# Redesigning a nanobody against LEC2

LEC2 is a plant transcription factor with a B3 DNA-binding domain. The site considered here consisted of several strands, one near the N terminus, and adjoining loops.

Target sequence: MSTFDNKKLRVLCEKELKNSDVGSLGRIVLPKRDAEANLPKLSDKEGIVVQMRDVFSMQSWSFKYKFWSNNKSRMYVLENTGEFVKQNGAEIGDFLTIYEDESKNLYFAMNGNSGLEHHHHHH

Starting nanobody sequence: QVQLQESGGGLVQAGGSLRLSCKASGIIFSLTTMTWYRQAPGKERELVALISSDGYILTVDSVKGRFTISRDNVQNTVYLEMNNLKPEDTAVYYCNAYDQLTGRQYWGQGTQVTVSS

Predicted starting complex, target first:
Amino acid sequence: MSTFDNKKLRVLCEKELKNSDVGSLGRIVLPKRDAEANLPKLSDKEGIVVQMRDVFSMQSWSFKYKFWSNNKSRMYVLENTGEFVKQNGAEIGDFLTIYEDESKNLYFAMNGNSGLEHHHHHH
Amino acid sequence: QVQLQESGGGLVQAGGSLRLSCKASGIIFSLTTMTWYRQAPGKERELVALISSDGYILTVDSVKGRFTISRDNVQNTVYLEMNNLKPEDTAVYYCNAYDQLTGRQYWGQGTQVTVSS
Repeated sequence: MSTFDNKKLRVLCEKELKNSDVGSLGRIVLPKRDAEANLPKLSDKEGIVVQMRDVFSMQSWSFKYKFWSNNKSRMYVLENTGEFVKQNGAEIGDFLTIYEDESKNLYFAMNGNSGLEHHHHHH
Repeated sequence: QVQLQESGGGLVQAGGSLRLSCKASGIIFSLTTMTWYRQAPGKERELVALISSDGYILTVDSVKGRFTISRDNVQNTVYLEMNNLKPEDTAVYYCNAYDQLTGRQYWGQGTQVTVSS
């Protein structure tokens, strides 16, 4: 039996990707409830750089985590996501899940809905 | 044509054990990251455990210490040993293969696990 240190993962955020998340804007909008409950607190609009490791490939990615505000609300986003969306072939309806381990390292999983999306259609 | 076939599910009493298997074909198994997911009725599919091609393992908090993932690259099979089962472990368990050569993911049809109190 092959074993390494098992890392204990807690779900921080789950997002079904929308059209704007996979377009040319280079950012993914995160659910406000998840961000305020589980992600680092943001004290200013500059945000912070977060590093996250892809649980499947173990490739590490850096994103800018920040918020946009108006009078009544904050919208939390990951920026610098263009290469990430392109490399993962991210599409509308895919799920992004963000995790942390016991040491506060961040991970993500991007799962396609290929069983529900019939992109395997051919011409 | 990549195929993943889960087996080993069933009905078991709380405190019991099951061993799930997922046999892969049509893929270079030694170059995959294999993952078990589960989905309970009315809930979203959640990651349970994964094992990379080089044996790196991640396990979610809710099952750590009770569930063990392993792989056999000769039999092209990933396993989930589930011990001290609880009613909240009741779900359909799905096998996922991530192909490190192509970046593609594949899903099995799932196997039902039912834990009675």

Residues are numbered sequentially along each chain, without an antibody numbering scheme. All structures and binding effects, however plausible, were computed rather than measured.

At the start, binder T59 and D61 formed backbone hydrogen bonds with the target strand carrying K7 and L9. Binder T33, L50, Y98 and Q105 gathered around target F56, a loop residue, while framework Y37 hydrogen-bonded to target N111.

## Round 1: Q100L

Binder Q100, in CDR3, only grazed target F56. Predicted binding improved with Q100L, and the change was kept. The leucine lay against target S57, perhaps because a nonpolar side chain was cheaper to bury there than an amide.

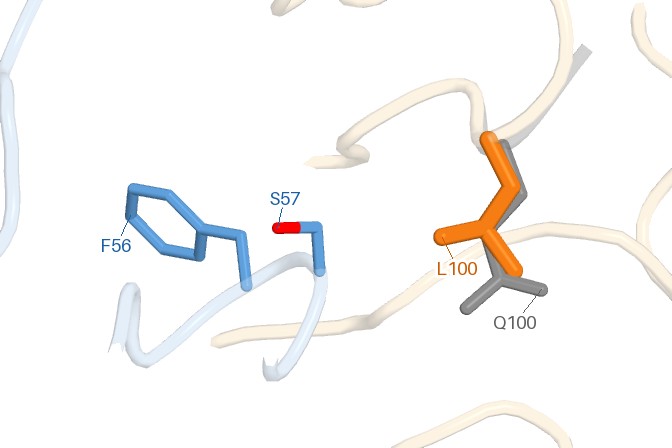
Q100L beside target F56 and S57, with the old side chain gray, the new one orange and target residues blue. Here and below, any dashes link polar atoms that lie close in one sampled model; the description keeps to bonds found in a majority of the models.

## Round 2: Y98R

Binder Y98, also in CDR3, rested against target F56 and S57. After Y98R, the nanobody was predicted to bind far more loosely, so tyrosine stayed. No reliable binding arrangement emerged. A flexible, charged side chain was probably a poor substitute for a ring beside phenylalanine.

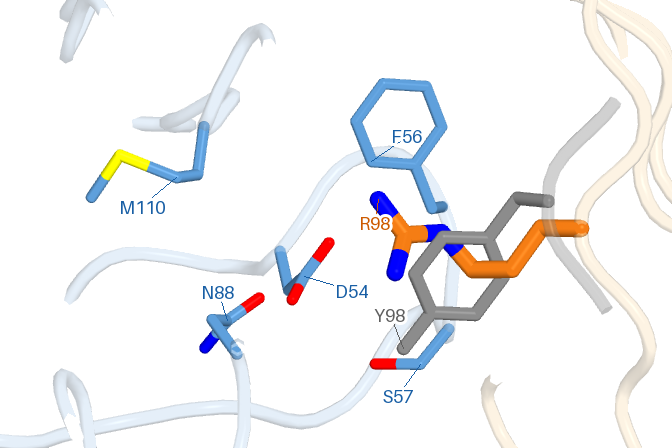
Y98R among target D54, F56, S57, N88 and M110.

## Round 3: D54S and Y98N

Binder D54, in CDR2, brushed target S2, while Y98 met target F56 and S57. The prediction was that D54S with Y98N greatly weakened binding, and both were discarded. The nanobody could not be placed with confidence. Loss of the aromatic ring was a plausible cause, although neither change was tested alone.

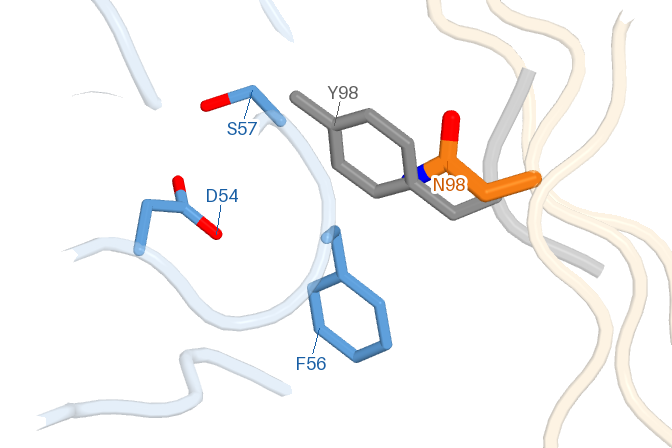
Y98N near target D54, F56 and S57.

## Round 4: T35S and T59Q

Binder T35, in CDR1, lightly touched target F56. In CDR2, T59 hydrogen-bonded to target N6 and paired with the backbone of K7 and L9. In the T35S and T59Q variant, modelled binding was stronger than in the running best, and both changes were carried forward.

S35 still skimmed target F56, and Q59 kept the backbone pairing but lost the bond to N6. These contacts did not explain the gain or show which change supplied it.

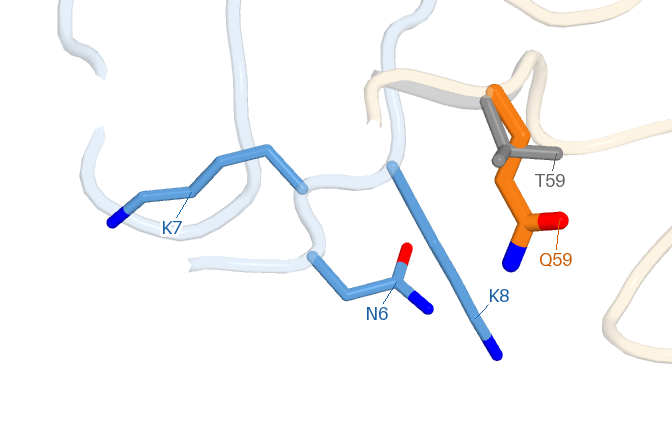
T59Q alongside target N6, K7 and K8.

## Round 5: Y98H

In the running best, binder Y98 leaned on target F56. Computed binding worsened with Y98H, which was dropped. Histidine preserved that contact, and binder I57 gained one with target F4. The smaller, more polar ring may have made a poorer partner for target F56.

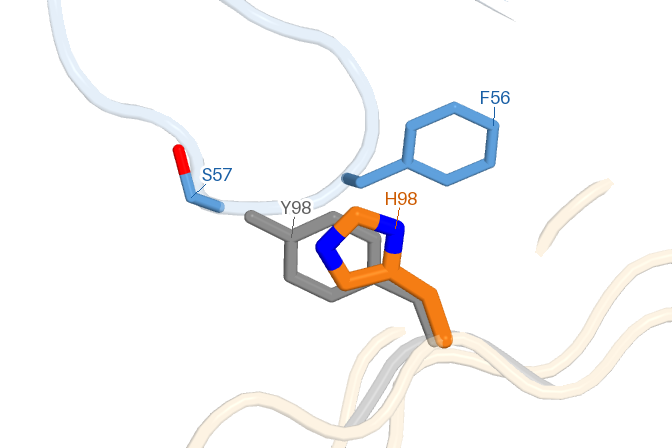
Y98H next to target F56 and S57.

## Round 6: Q59T and L100Q

These changes restored two starting residues. Binder Q59 had paired with target K7 and L9, while L100 now only grazed target F56 and S57. After Q59T and L100Q, the nanobody was expected to bind more loosely, so neither was kept.

The backbone pairing survived, and Q100 faintly touched target F56 alone. Losing leucine may have mattered, consistent with round 1, but the two effects could not be separated.

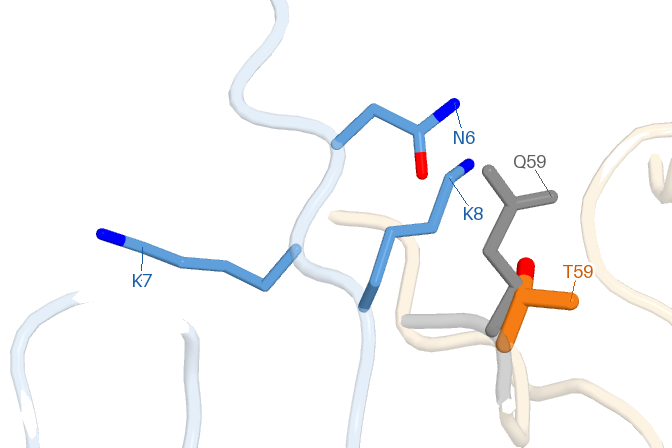
Q59T alongside target N6, K7 and K8.

## Round 7: Y98G

This change removed the binder ring lying against target F56. The model indicated that Y98G weakened binding severely, and it was rejected. No dependable complex was obtained. Glycine offered no side chain for packing and may also have made CDR3 more flexible.

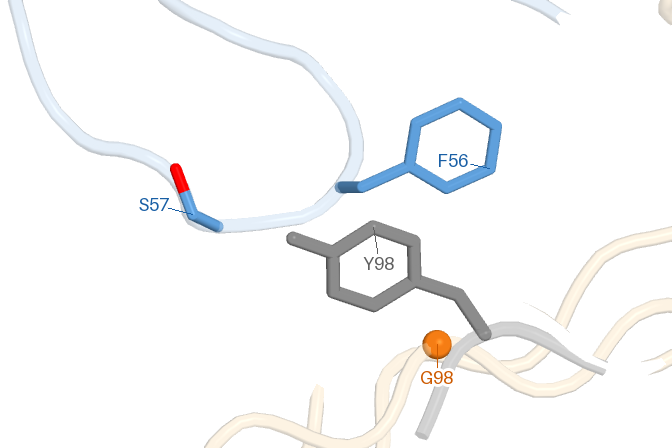
Y98G beside target F56 and S57.

## Round 8: L58Y

Binder L58, in CDR2, nestled among target K7, L9 and V55. In the L58Y variant, predicted binding was far weaker than in the running best, so leucine remained. The nanobody shifted, and tyrosine contacted only target K7. The larger ring probably did not fit the space that leucine had filled.

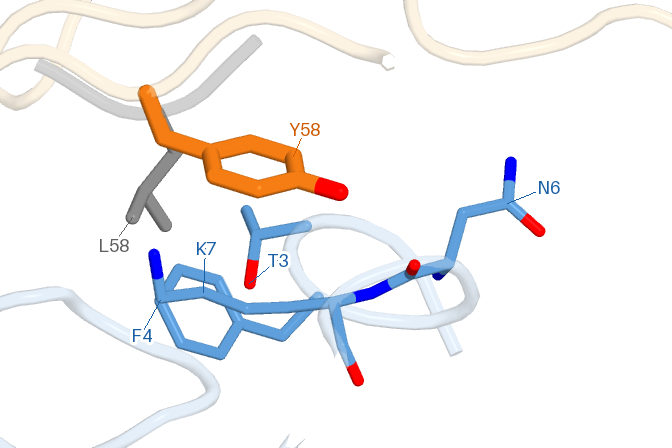
L58Y near target T3, F4, N6 and K7, with the old binder laid onto the new pose.

## Round 9: S35E

Binder S35 sat just within reach of target F56. Modelled binding worsened sharply with S35E, which was discarded. The variant had no trustworthy placement on the target. Whereas serine and threonine were small and neutral, glutamate probably forced bulk and charge against a hydrophobic surface.

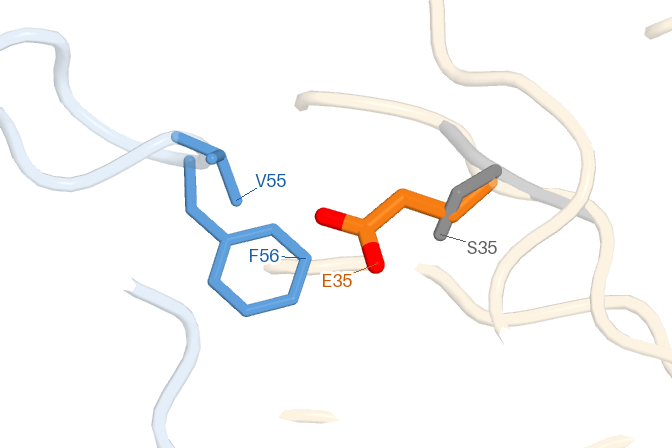
S35E near target V55 and F56, with the variant laid onto the earlier design's pose.

## Round 10: Y56F

Binder Y56, in CDR2, contacted target M58. After Y56F, the nanobody was predicted to bind less tightly, and tyrosine was retained. The new ring touched target F4, D5, K7 and M58, but binder I57 lost its backbone hydrogen bond to target D5. Without its hydroxyl, the ring may have settled in a position that disturbed the strand pairing, outweighing the added contacts.

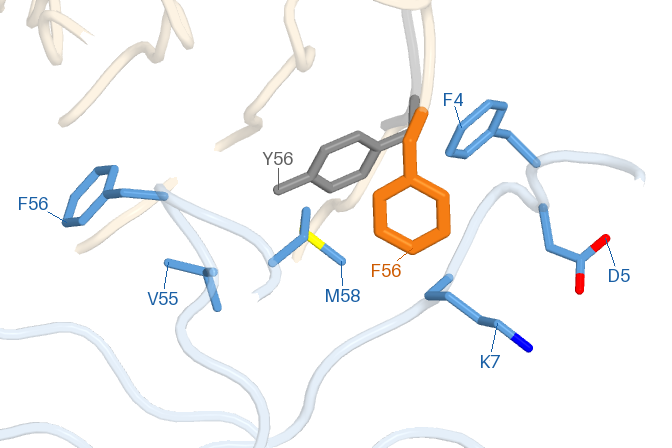
Binder Y56F among target F4, D5, K7, V55, F56 and M58.

## Round 11: Y56R and I57V

Binder Y56 lay against target M58, while I57 touched target N6 and paired with the backbone of D5 and K7. The prediction was that Y56R with I57V left binding about unchanged, and the running best stood.

Arginine only brushed target T3 and D5, whereas valine kept the isoleucine's contacts and added target F4. A loss and a gain may have cancelled, though the pair could not establish this.

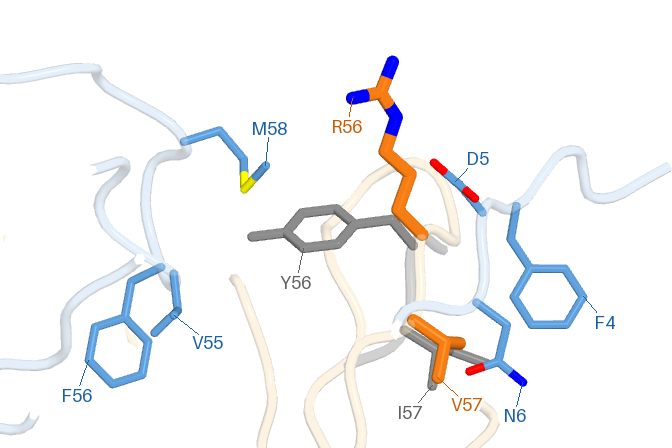
I57V and Y56R with target F4, D5, N6, V55, F56 and M58.

## Round 12: G55M

Binder G55, in CDR2, scarcely reached target F4. In the G55M variant, computed binding was stronger than in the running best, and the change was adopted.

M55 formed a backbone hydrogen bond with target D5. Binder I51 and I57 both gained packing against target F4, and binder Y56 hydrogen-bonded to the backbone of target F56. Since these gains involved backbone and neighbours, methionine probably helped by favoring a CDR2 shape that extended the strand pairing.

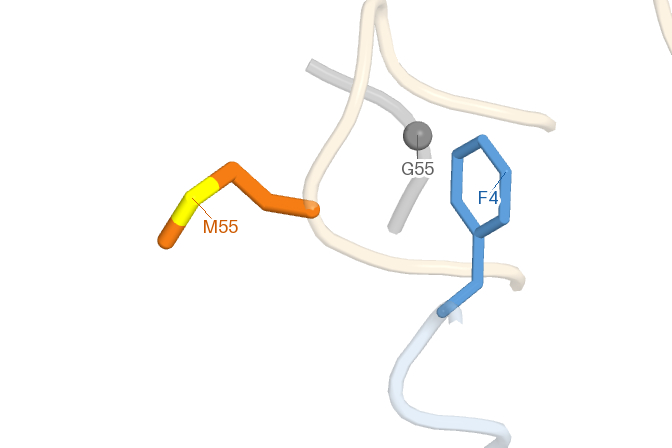
G55M beside target F4.

## Round 13: Y98L

Binder Y98 still rested on target F56. Predicted binding deteriorated greatly with Y98L, so it was set aside. No convincing arrangement of the complex was found. Hydrophobicity alone seemed insufficient here, pointing to a need for a large, flat ring.

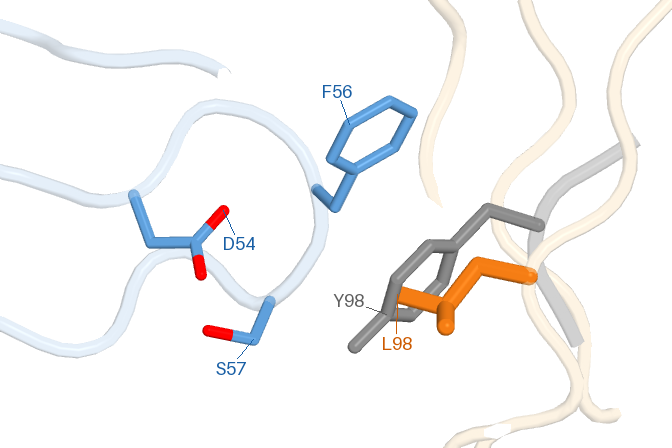
Y98L near target D54, F56 and S57.

## Round 14: I51L and N96F

Binder I51, in CDR2, packed against target F4, and N96, in CDR3, grazed target F56. After I51L and N96F, the nanobody was expected to bind more loosely, and both were dropped.

F96 met target F56, but L51 had no lasting contact and M55 lost its bond to target D5. Binder Q105 gave up target F56 and N111 for a hydrogen bond to the backbone of G112. Either change could have been responsible, leucine by loosening CDR2 or phenylalanine by displacing Q105.

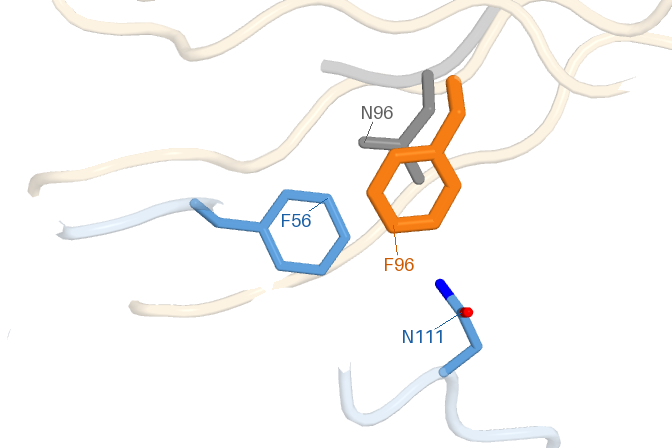
N96F with target F56 and N111.

## Round 15: I57V

Binder I57 now lay against target F4 and N6 while pairing with D5 and K7. The model indicated that I57V alone weakened binding, so isoleucine stayed. Valine kept everything except the contact with target F4. It had reached that residue in round 11, so the cost of a shorter side chain apparently depended on its neighbours.

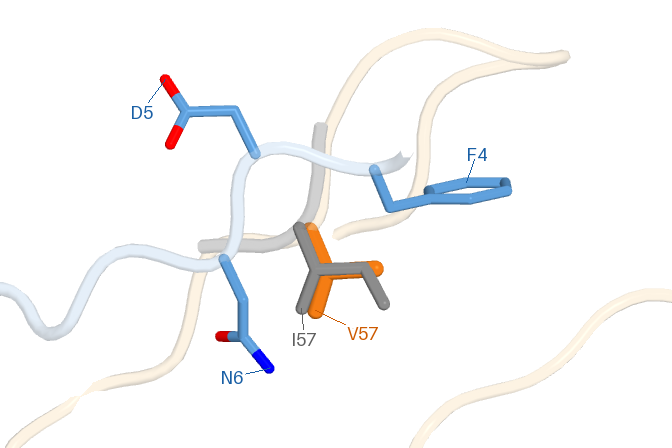
I57V beside target F4, D5 and N6.

## Round 16: R104S

Binder R104, in CDR3, made no persistent contact with the target. In the R104S variant, predicted binding was about as strong as in the running best, which was left as it was. Serine made no lasting contact either, suggesting that this position contributed little.

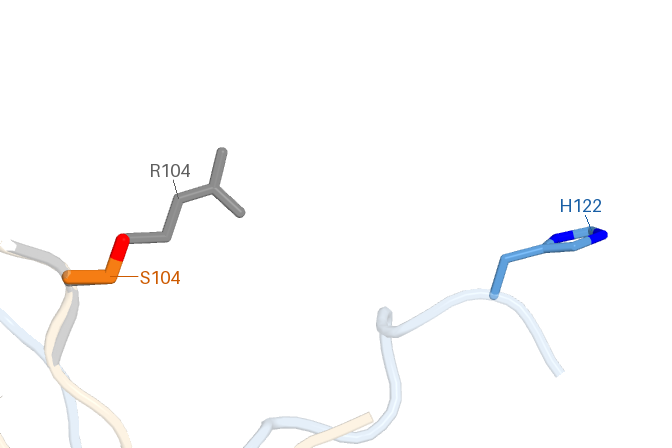
R104S with target H122.

## Round 17: I57M

Binder I57 combined packing against target F4 and N6 with backbone bonds to D5 and K7. Computed binding worsened with I57M, which was rejected.

Methionine preserved those contacts, and binder Q59 gained one with target K8. However, binder I51, M55 and Y56 lost the interactions acquired in round 12. A flexible, unbranched side chain may have braced CDR2 less well.

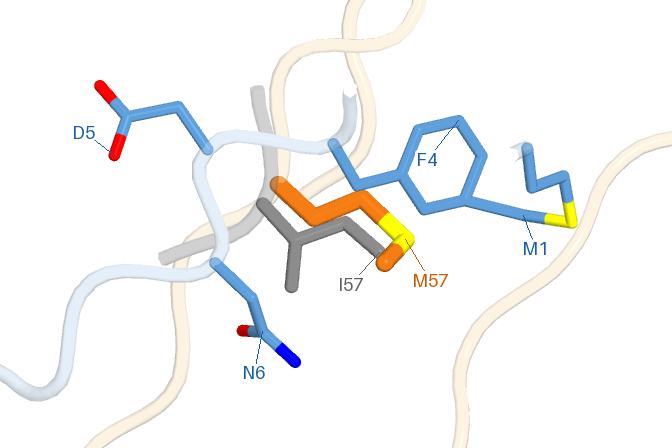
I57M among target M1, F4, D5 and N6.

## The resulting design

The overall best design came from round 12 and carried T35S, G55M, T59Q and Q100L. It was predicted to bind far better than the starting nanobody, and its interface was modelled with confidence.

Final sequence: QVQLQESGGGLVQAGGSLRLSCKASGIIFSLTTMSWYRQAPGKERELVALISSDMYILQVDSVKGRFTISRDNVQNTVYLEMNNLKPEDTAVYYCNAYDLLTGRQYWGQGTQVTVSS

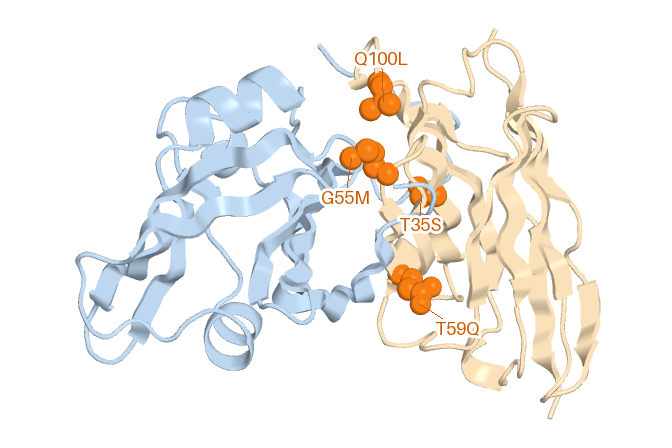
The whole final complex, with the target pale blue, the binder pale orange and side chains that differ from the start as orange spheres.

## What this target wants from a binder

The predictions favored backbone pairing of binder residues 55, 57, 59 and 61 with target D5, K7 and L9. Methionine served better than glycine at binder position 55, with isoleucines at 51 and 57 against target F4, tyrosine at 56 offering a hydroxyl, and leucine at 58 fitting among target K7, L9 and V55.

They also favored enclosing target F56 with binder T33, L50, Q105 and especially Y98, where every replacement tried fared worse. Leucine suited binder position 100, while S35 and Q59 were supported only as a pair. Binder Y37, Q105 and W107 engaged target N111. Contacts with target L116 and H120 involved an apparent purification tag and should not be expected with native LEC2.

The changes to avoid, on these predictions, were loss of the large ring at binder position 98, a bulky ring at 58, a long acidic side chain at 35, and substitutions that added local contacts at the expense of CDR2's backbone pairing.